# Fitting a two-helix minibinder to Nodulation protein S

The surface this binder covers on Nodulation protein S, from Bradyrhizobium diazoefficiens, is a patchwork of loops and helices. It runs from a greasy valine and methionine, across a cluster of aromatic rings, to a polar edge with an arginine and a serine-rich loop.

The target sequence: MTQDENHQLLERELAVDDPWRLDTSAFEQQRYAQMLRMSRRDGDAASALEVGCAAGAFTEMLAPLCERLTVVDVMPQAIERTRLRTGKWSHISWVTCDIQRFSTTEQFDLIVVAEVLYYLRDVVEMHAAIRNLVSMLAPDETLIFGSARDEICQRWGHAAGAETVIALFNESLSEIERRHCCTGSASEDCLIVRFLKPGGASAQSNAGH

The starting binder, 63 residues long: RKLNEDEKEEAMELMFDLFYQAKNLFKQADKAKEEGRDEESEELEAKAKKTKEVMLQVREMLS

Computed backbone of the complex, before any changes:
Amino acid sequence: MTQDENHQLLERELAVDDPWRLDTSAFEQQRYAQMLRMSRRDGDAASALEVGCAAGAFTEMLAPLCERLTVVDVMPQAIERTRLRTGKWSHISWVTCDIQRFSTTEQFDLIVVAEVLYYLRDVVEMHAAIRNLVSMLAPDETLIFGSARDEICQRWGHAAGAETVIALFNESLSEIERRHCCTGSASEDCLIVRFLKPGGASAQSNAGH
Amino acid sequence: RKLNEDEKEEAMELMFDLFYQAKNLFKQADKAKEEGRDEESEELEAKAKKTKEVMLQVREMLS
């Protein structure tokens, strides 16, 4: 085992605290409050998709707003922690899968994807994942996207962040609301956007009237 | 060397752990800078960058 591998194993074991306690920070509570407000609708979502569940804090907030909830995360441990945290809910389906490979014939009337897409290797993979997400969103329904800004994500070692992904979503969806969640800290700055999929209100489909 | 599925799962968990550690160190560096503690901020940023470099090495193993 190399010195780098020993260092990595030691850091993993020393991370015994849950570094994903995202629900304890004022910044994260502000993010979740905006995401939750944007997810609310007249009545519950019939079928919602959450991409990336981390420690399950937002999953817990979203579950009572949906008749069915599908949660996709690439990490089995994130799925297991979130499943245990939300054990009182019986309408959640759990999928351990890379979002680039997740496929279903189901059409969702709400998709939430926050703090996930910048983990993809490059903008080409981001674009492919975005097209996949858009294909699973029902016409006239909404997708909630959240991400740290491009500059912050790049500082963290990722190819891009919020501004880049928003531009890619805008190729297929209509941006109908944008919120800027920030503190005075340079590291705490994100955009949260509610997108609408054209195909009902914006479509040329007046045949029924 | 190609990782097996158990090794990929462990590497992925380590990558996310290192990412959150680096992110927290960047936040601490920013707070120190805002409060005028420049030397502490530089030390925290150096730690954050080192942790980020390890995270990127782990991510490369997953490709």
């Amino acid at each position: 085992m190399t010195q780098d591998e020993n260092h990595q194993l030691l850091e993993r074991e020393l991370a015994v605290d849950d570094p994903w306690r995202l629900d304890t920070s004022a910044f994260e509570q502000q993010r979740y409050a905006q995401m939750l407000r944007m997810s609310r609708r007249d009545g519950d979502a019939a079928s919602a998709l959450e991409v990336g569940c981390a420690a399950g804090a937002f999953t817990e907030m979203l579950a009572p707003l949906c008749e069915r909830l599908t949660v996709v995360d690439v990490m089995p441990q994130a799925i297991e922690r979130t499943r245990l945290r939300t054990g009182k809910w019986s309408h959640i389906s759990w999928v351990t899968c890379d979002i680039q490979r997740f496929s279903t014939t189901e059409q969702f009337d709400l998709i939430v994807v926050a703090e996930v897409l910048y983990y993809l290797r490059d903008v080409v993979e981001m674009h492919a994942a975005i097209r996949n997400l858009v294909s699973m969103l029902a016409p006239d329904e909404t997708l909630i996207f959240g991400s740290a800004r491009d500059e912050i994500c790049q500082r963290w070692g990722h190819a891009a962040g919020a501004e880049t992904v928003i531009a890619l979503f805008n190729e297929s969806l209509s941006e109908i609301e944008r919120r800027h969640c920030c503190t005075g800290s340079a590291s705490e700055d994100c955009l949260i956007v509610r997108f609408l999929k054209p195909g009902g209100a914006s479509a040329q489909s007046n045949a029924g009237h | 060397r190609k990782l097996n599925e158990d090794e990929k799962e462990e590497a992925m968990e380590l990558m996310f752990d290192l990412f959150y550690q680096a992110k927290n160190l960047f936040k601490q560096a920013d707070k120190a800078k805002e409060e005028g503690r420049d030397e502490e901020s530089e030390e925290l940023e150096a730690k954050a960058k080192k942790t980020k470099e390890v995270m990127l090495q782990v991510r490369e193993m997953l490709s």

All the structures here are computed, as is the direction of every change in binding, and none has been checked by experiment. Each variant is built on the best design so far, called the parent sequence, and compared with it. Mutations always refer to the binder.

## The hydrophobic patch at target V74 and M75

The first variant combines E13V, K23Q and S63Q. In the parent sequence, binder E13 rests against target Q77, K23 lies on target W156, and S63 grazes target R121. The variant comes out behind in the prediction.

The binder shifts, with V13 meeting target M75 and P76, Q23 hydrogen bonding to target Y118, and Q63 to target R121. Meanwhile binder Y20 leaves target W20, F26 leaves target R155, and D30 loses its bond to the backbone of target S187. These losses may outweigh the gains.

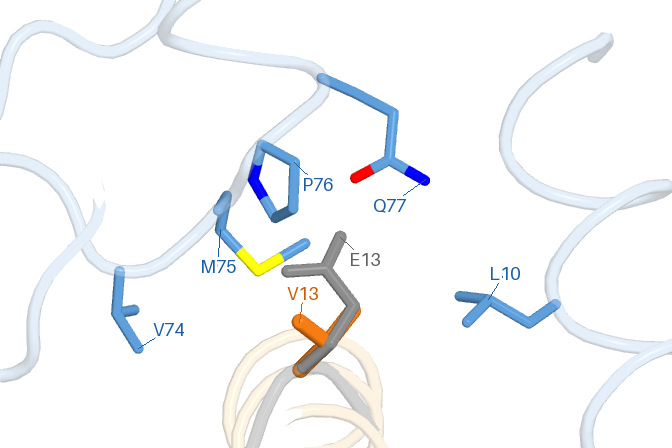
E13V near target V74, M75, P76 and Q77, with the old binder overlaid on the new pose, the old side chain gray, the new one orange and target residues blue. The close-ups each come from a single predicted structure, whose polar contacts are dashed; the description keeps to bonds found in a majority of the models.

F16I changes a ring that sits against target V74, M75 and Y119. This mutation is predicted to destabilize the complex severely, and the binder has no reliable placement. Isoleucine is also hydrophobic, but it is shorter and branches near the backbone, so the patch probably needs the reach and flat face of phenylalanine.

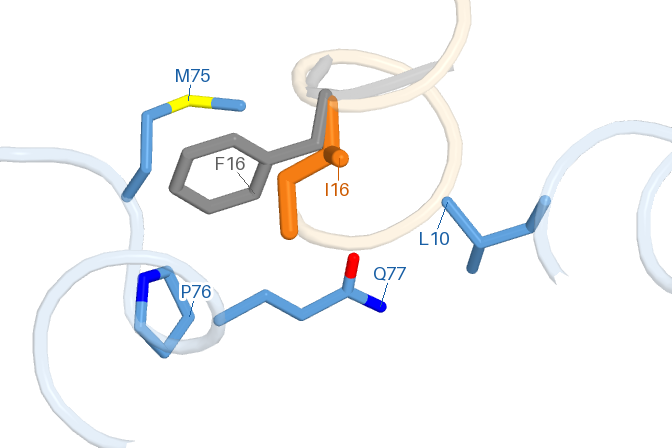
F16I with target L10, M75, P76 and Q77, the old binder overlaid on the new pose.

## Around target W156 and its neighboring loops

Y20I, D30H and K52M come together. Binder Y20 touches target P19 and W20. D30 forms a salt bridge with target R155 and hydrogen bonds to target S187, while K52 bonds to the backbone of target R155 and leans on W156.

The trio comes out far behind in the prediction, with no dependable binding mode. Losing aspartate's negative charge beside the arginine is a plausible cause, though methionine also cannot supply lysine's hydrogen bond, and isoleucine lacks tyrosine's ring.

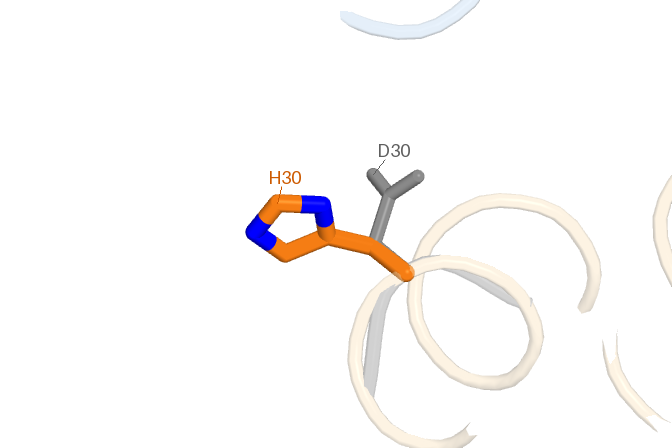
D30H, with the old binder superimposed on the new pose.

The next variant carries D17S, A22T and M55F. Binder D17 lies against target W20, A22 has no steady partner, and M55 only brushes target W156. Together they are predicted to stabilize the complex greatly, and this becomes the parent sequence.

In a shifted pose, F55 rests on target H158, T22 just reaches target W156, and S17 makes no lasting contact. Binder R59 also moves clear of the like-charged target R121. Packing a ring against the histidine may help, but no single mutation can take the credit.

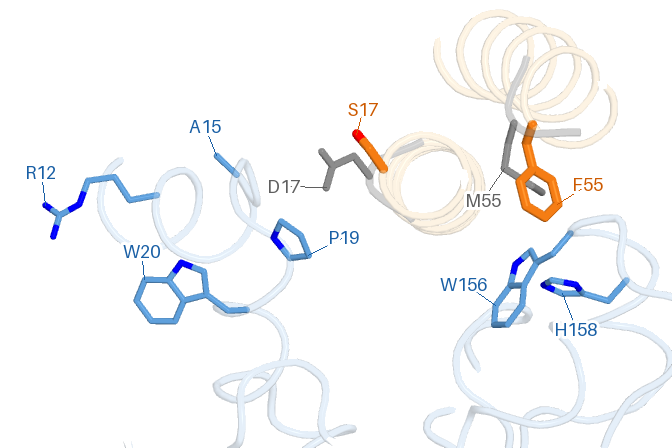
D17S and M55F, shown with target P19, W20, W156 and H158.

K27G, L56F and M61L span both helices. Binder K27 now forms a salt bridge with target E188, L56 covers target G157, and M61 has no consistent contact. In the prediction, this variant falls far behind, and its position on the target is uncertain. Contact with a glycine means lying close to the target's backbone, so position 56 may lack room for a ring.

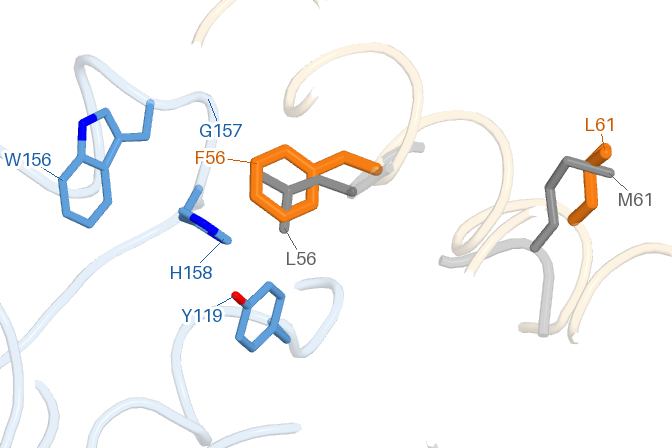
L56F and M61L with target Y119, W156, G157 and H158, the old binder overlaid on the new pose.

K27G is then made alone, removing the same salt bridge to target E188. It comes out slightly ahead in the prediction and is carried forward. G27 only skims target S187, and glycine usually weakens a helix, so the gain has no evident explanation. It does suggest that the salt bridge is dispensable, and that the previous variant's trouble involves L56F, M61L or the combination.

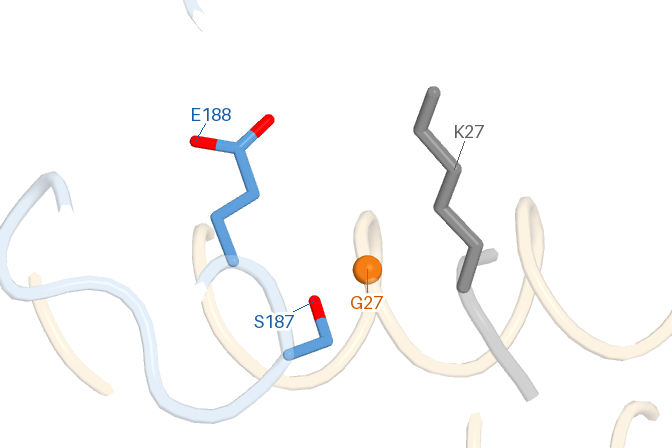
K27G beside target S187 and E188.

## Along the binder's first helix

L14M, F26T and D30Q alter contacts at both ends of the interface. Binder L14 touches target M1 and L9, F26 lies across target R155 and W156, and D30 holds target R155 and the S187 backbone. The set is predicted to destabilize the complex strongly, leaving no trustworthy pose. Threonine offers far less surface than phenylalanine and glutamine has no charge, so the hold on the arginine may suffer twice.

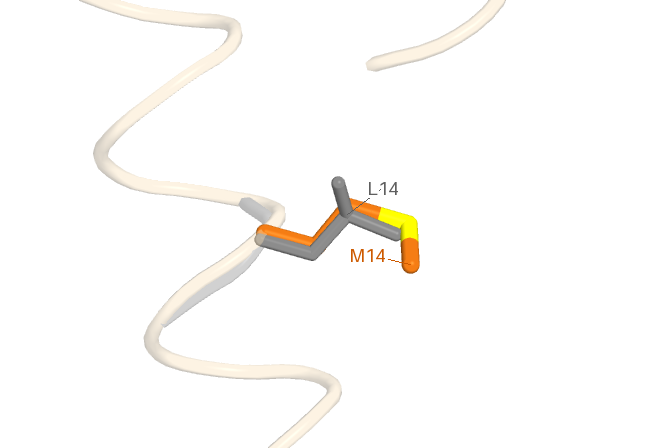
L14M, with the old binder superimposed on the new pose.

Another variant joins S17H, D30Y and M61V. Binder S17 lightly touches target L10 and E13, D30 pairs with target R155, and M61 has no regular partner. This one lands far behind in the prediction and cannot be placed with confidence. A bulky, neutral tyrosine seems a poor substitute for the compact aspartate, although the other mutations may contribute.

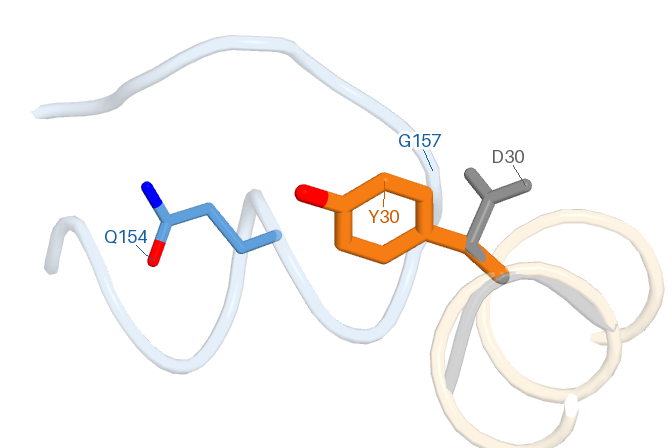
D30Y with target Q154 and G157, the old binder overlaid on the new pose.

E13V returns by itself, in a parent sequence where binder E13 rests on target M75. It comes out about level in the prediction and is not kept. V13 touches target M75 and Q77, but binder M12 loses target V74, and binder E10 approaches the like-charged target E11. Small gains and losses may cancel.

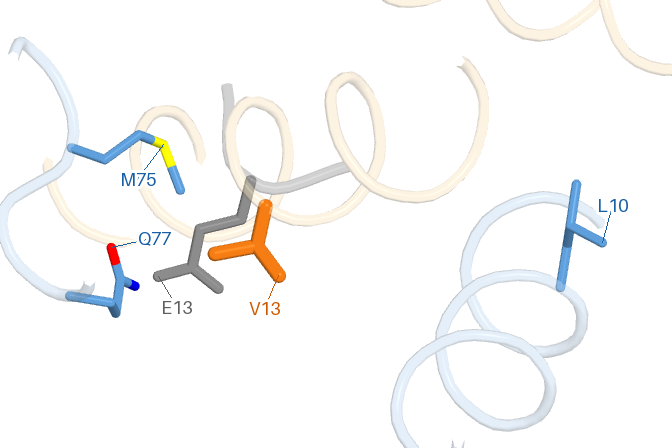
E13V among target L10, M75 and Q77.

E13V is next paired with S63A, replacing both the glutamate on target M75 and the terminal serine that grazes target R121. Predicted stability is essentially unchanged, so the parent sequence stays. V13 now meets target L10 and A63 settles against target R121, while binder M12 loses target M75. Both positions appear tolerant of a small nonpolar side chain.

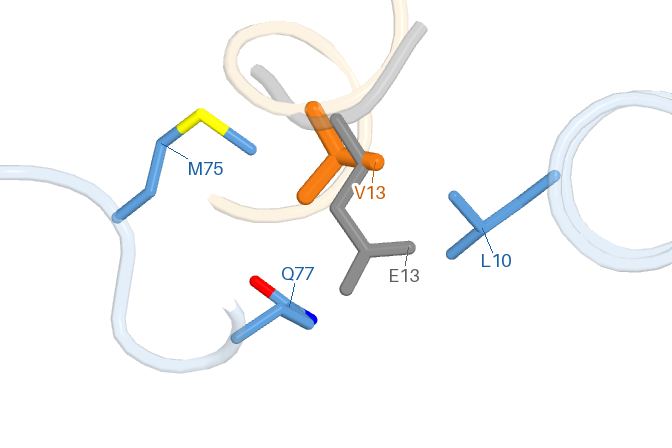
E13V in the paired variant, with target L10, M75 and Q77.

## From target R155 to the N-terminal flank

D30E, E45R and M61L are introduced together. Binder D30 bridges to target R155, E45 sits at the fringe of that arginine, and M61 has no steady contact. A large destabilization of the complex is predicted, with no well-defined pose. Glutamate keeps the charge but may be too long to bond with the S187 backbone of the target, and R45 could repel target R155.

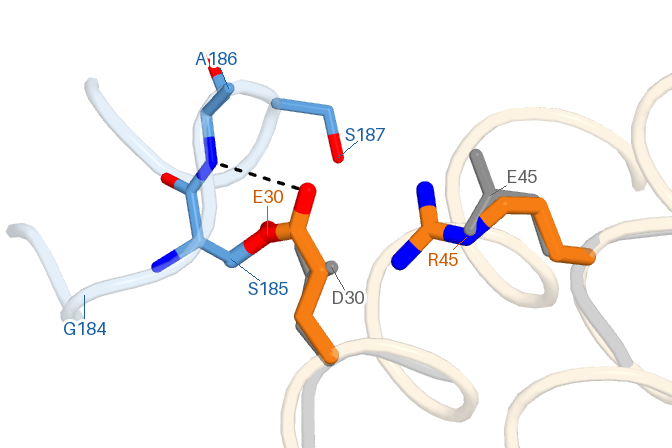
D30E and E45R with target G184, S185, A186 and S187, the old binder overlaid on the new pose.

S17Y puts a large ring where serine only brushes target L10 and E13. The prediction places it neither ahead nor behind, and serine stays. Y17 reaches target Q3, H7 and P19 and hydrogen bonds to H7, while binder M12 loses target M75. Extra contact on this flank seems to offer little net benefit.

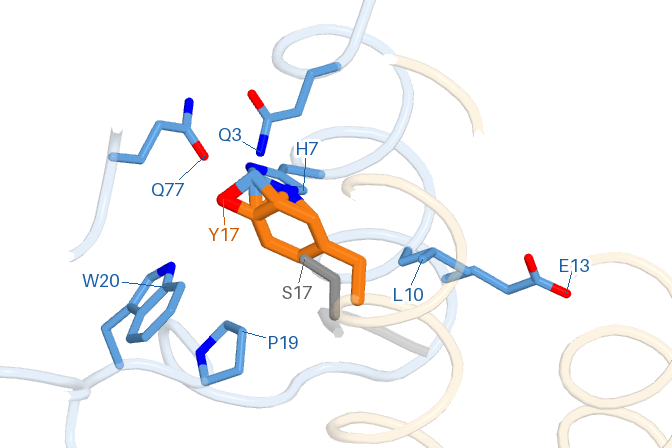
S17Y with nearby target residues including Q3, H7, P19 and W20.

## The aromatic cluster and its borders

F19A and M61Q change two very different positions. Binder F19 sits among target Y118, Y119, W156 and H158, whereas M61 has no lasting partner. The pair is predicted to stabilize the complex and becomes the parent sequence.

A19 keeps only target Y119, and Q61 stays out of steady contact. The pose shifts, however: binder T22 settles onto target W156, K23 hydrogen bonds to target Y118, and E34 to target S185, while R59 loses its bond to target H158. The smaller side chain may let the helix seat better, although an effect of M61Q cannot be excluded.

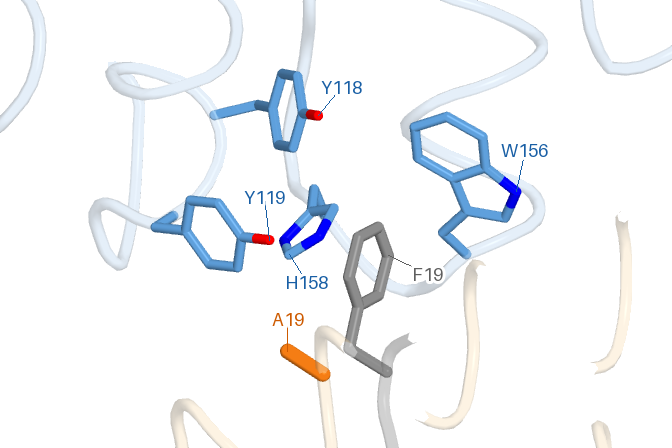
F19A facing target Y118, Y119, W156 and H158.

F26Q and D30E replace the ring on target R155 and W156 and the aspartate that links target R155 and S187. The variant comes out far behind in the prediction. The binder adopts a different pose in which neither new side chain holds the target steadily. A negative charge at position 30 is apparently not enough, at least when the neighboring ring is also removed.

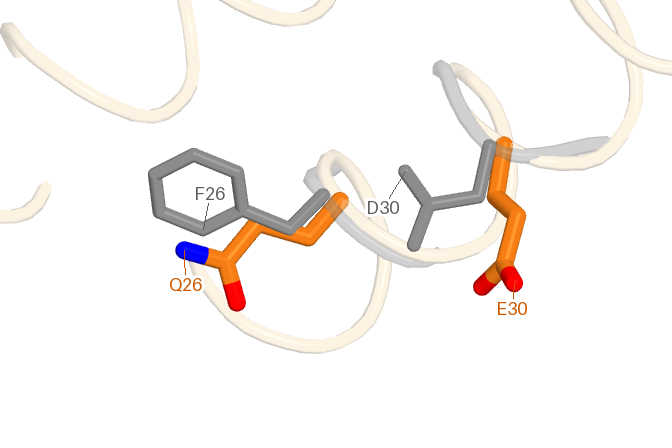
D30E and F26Q, with the old binder superimposed on the new pose.

A19L, K23W and L62W each enlarge a side chain. Binder A19 touches target Y119, K23 bonds to target Y118 and lies along W156, and L62 skims target R121. They are predicted to destabilize the complex sharply, and no convincing pose emerges. The added bulk may crowd the aromatic cluster, and tryptophan may be unable to reproduce lysine's hydrogen bond.

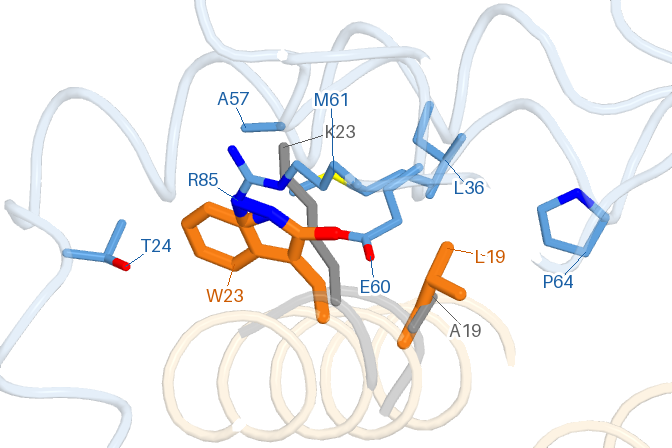
K23W and A19L with target residues including L36, E60, M61 and R85, the old binder overlaid on the new pose.

F16P, Y20D and L56F act on the binder's ring at target V74, M75 and Y119, its tyrosine in faint contact with target Y119, and its leucine over target G157. This combination comes out far behind in the prediction, without a reliable placement. Proline is a likely culprit because it removes the ring and tends to break helices, but its effect is not isolated.

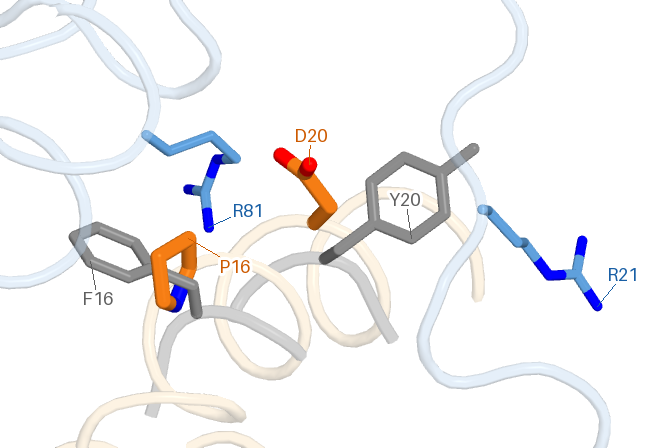
F16P and Y20D with target R21 and R81, the old binder overlaid on the new pose.

## The whole interface

The best design is the F19A and M61Q variant, which also carries D17S, A22T, M55F and K27G. It comes out far ahead of the starting binder in the prediction, with a confidently modelled interface.

Its sequence: RKLNEDEKEEAMELMFSLAYQTKNLFGQADKAKEEGRDEESEELEAKAKKTKEVFLQVREQLS

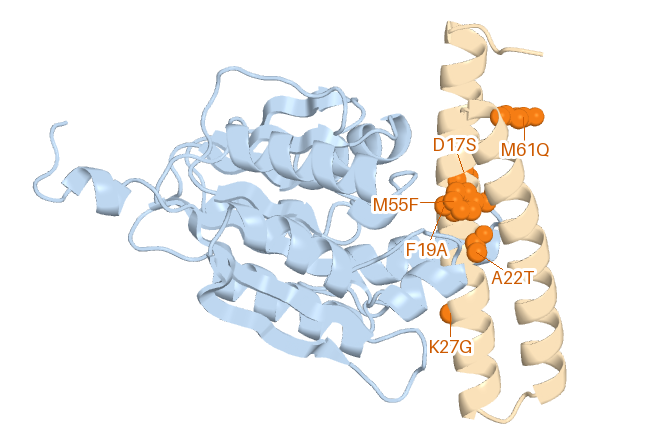
The final complex, with the target pale blue, the binder pale orange and side chains that differ from the start as orange spheres.

The predictions favor phenylalanine at binder position 16, covering target V74, M75 and Y119. At the polar edge, they favor an aromatic F26 over target R155 and W156, and a short, acidic D30 linking target R155 and S187. Every variant that changes D30 falls far behind, though none changes it alone.

Between those anchors, the favored combination has a small residue at 19, threonine at 22 against target W156, and a slender lysine at 23 reaching target Y118. On the second helix, F55 and L56 give hydrophobic cover to the target loop at G157 and H158, while K52 and R59 hydrogen bond to the target's backbone. Binder positions 13, 17 and 63 look more forgiving, and 27 needs no salt bridge.

The predictions argue against replacing F16, disturbing the residues around target R155, or combining bulky substitutions at positions such as 19, 23 and 56. On this surface, they appear to favor well-seated helices over extra contacts at the rim.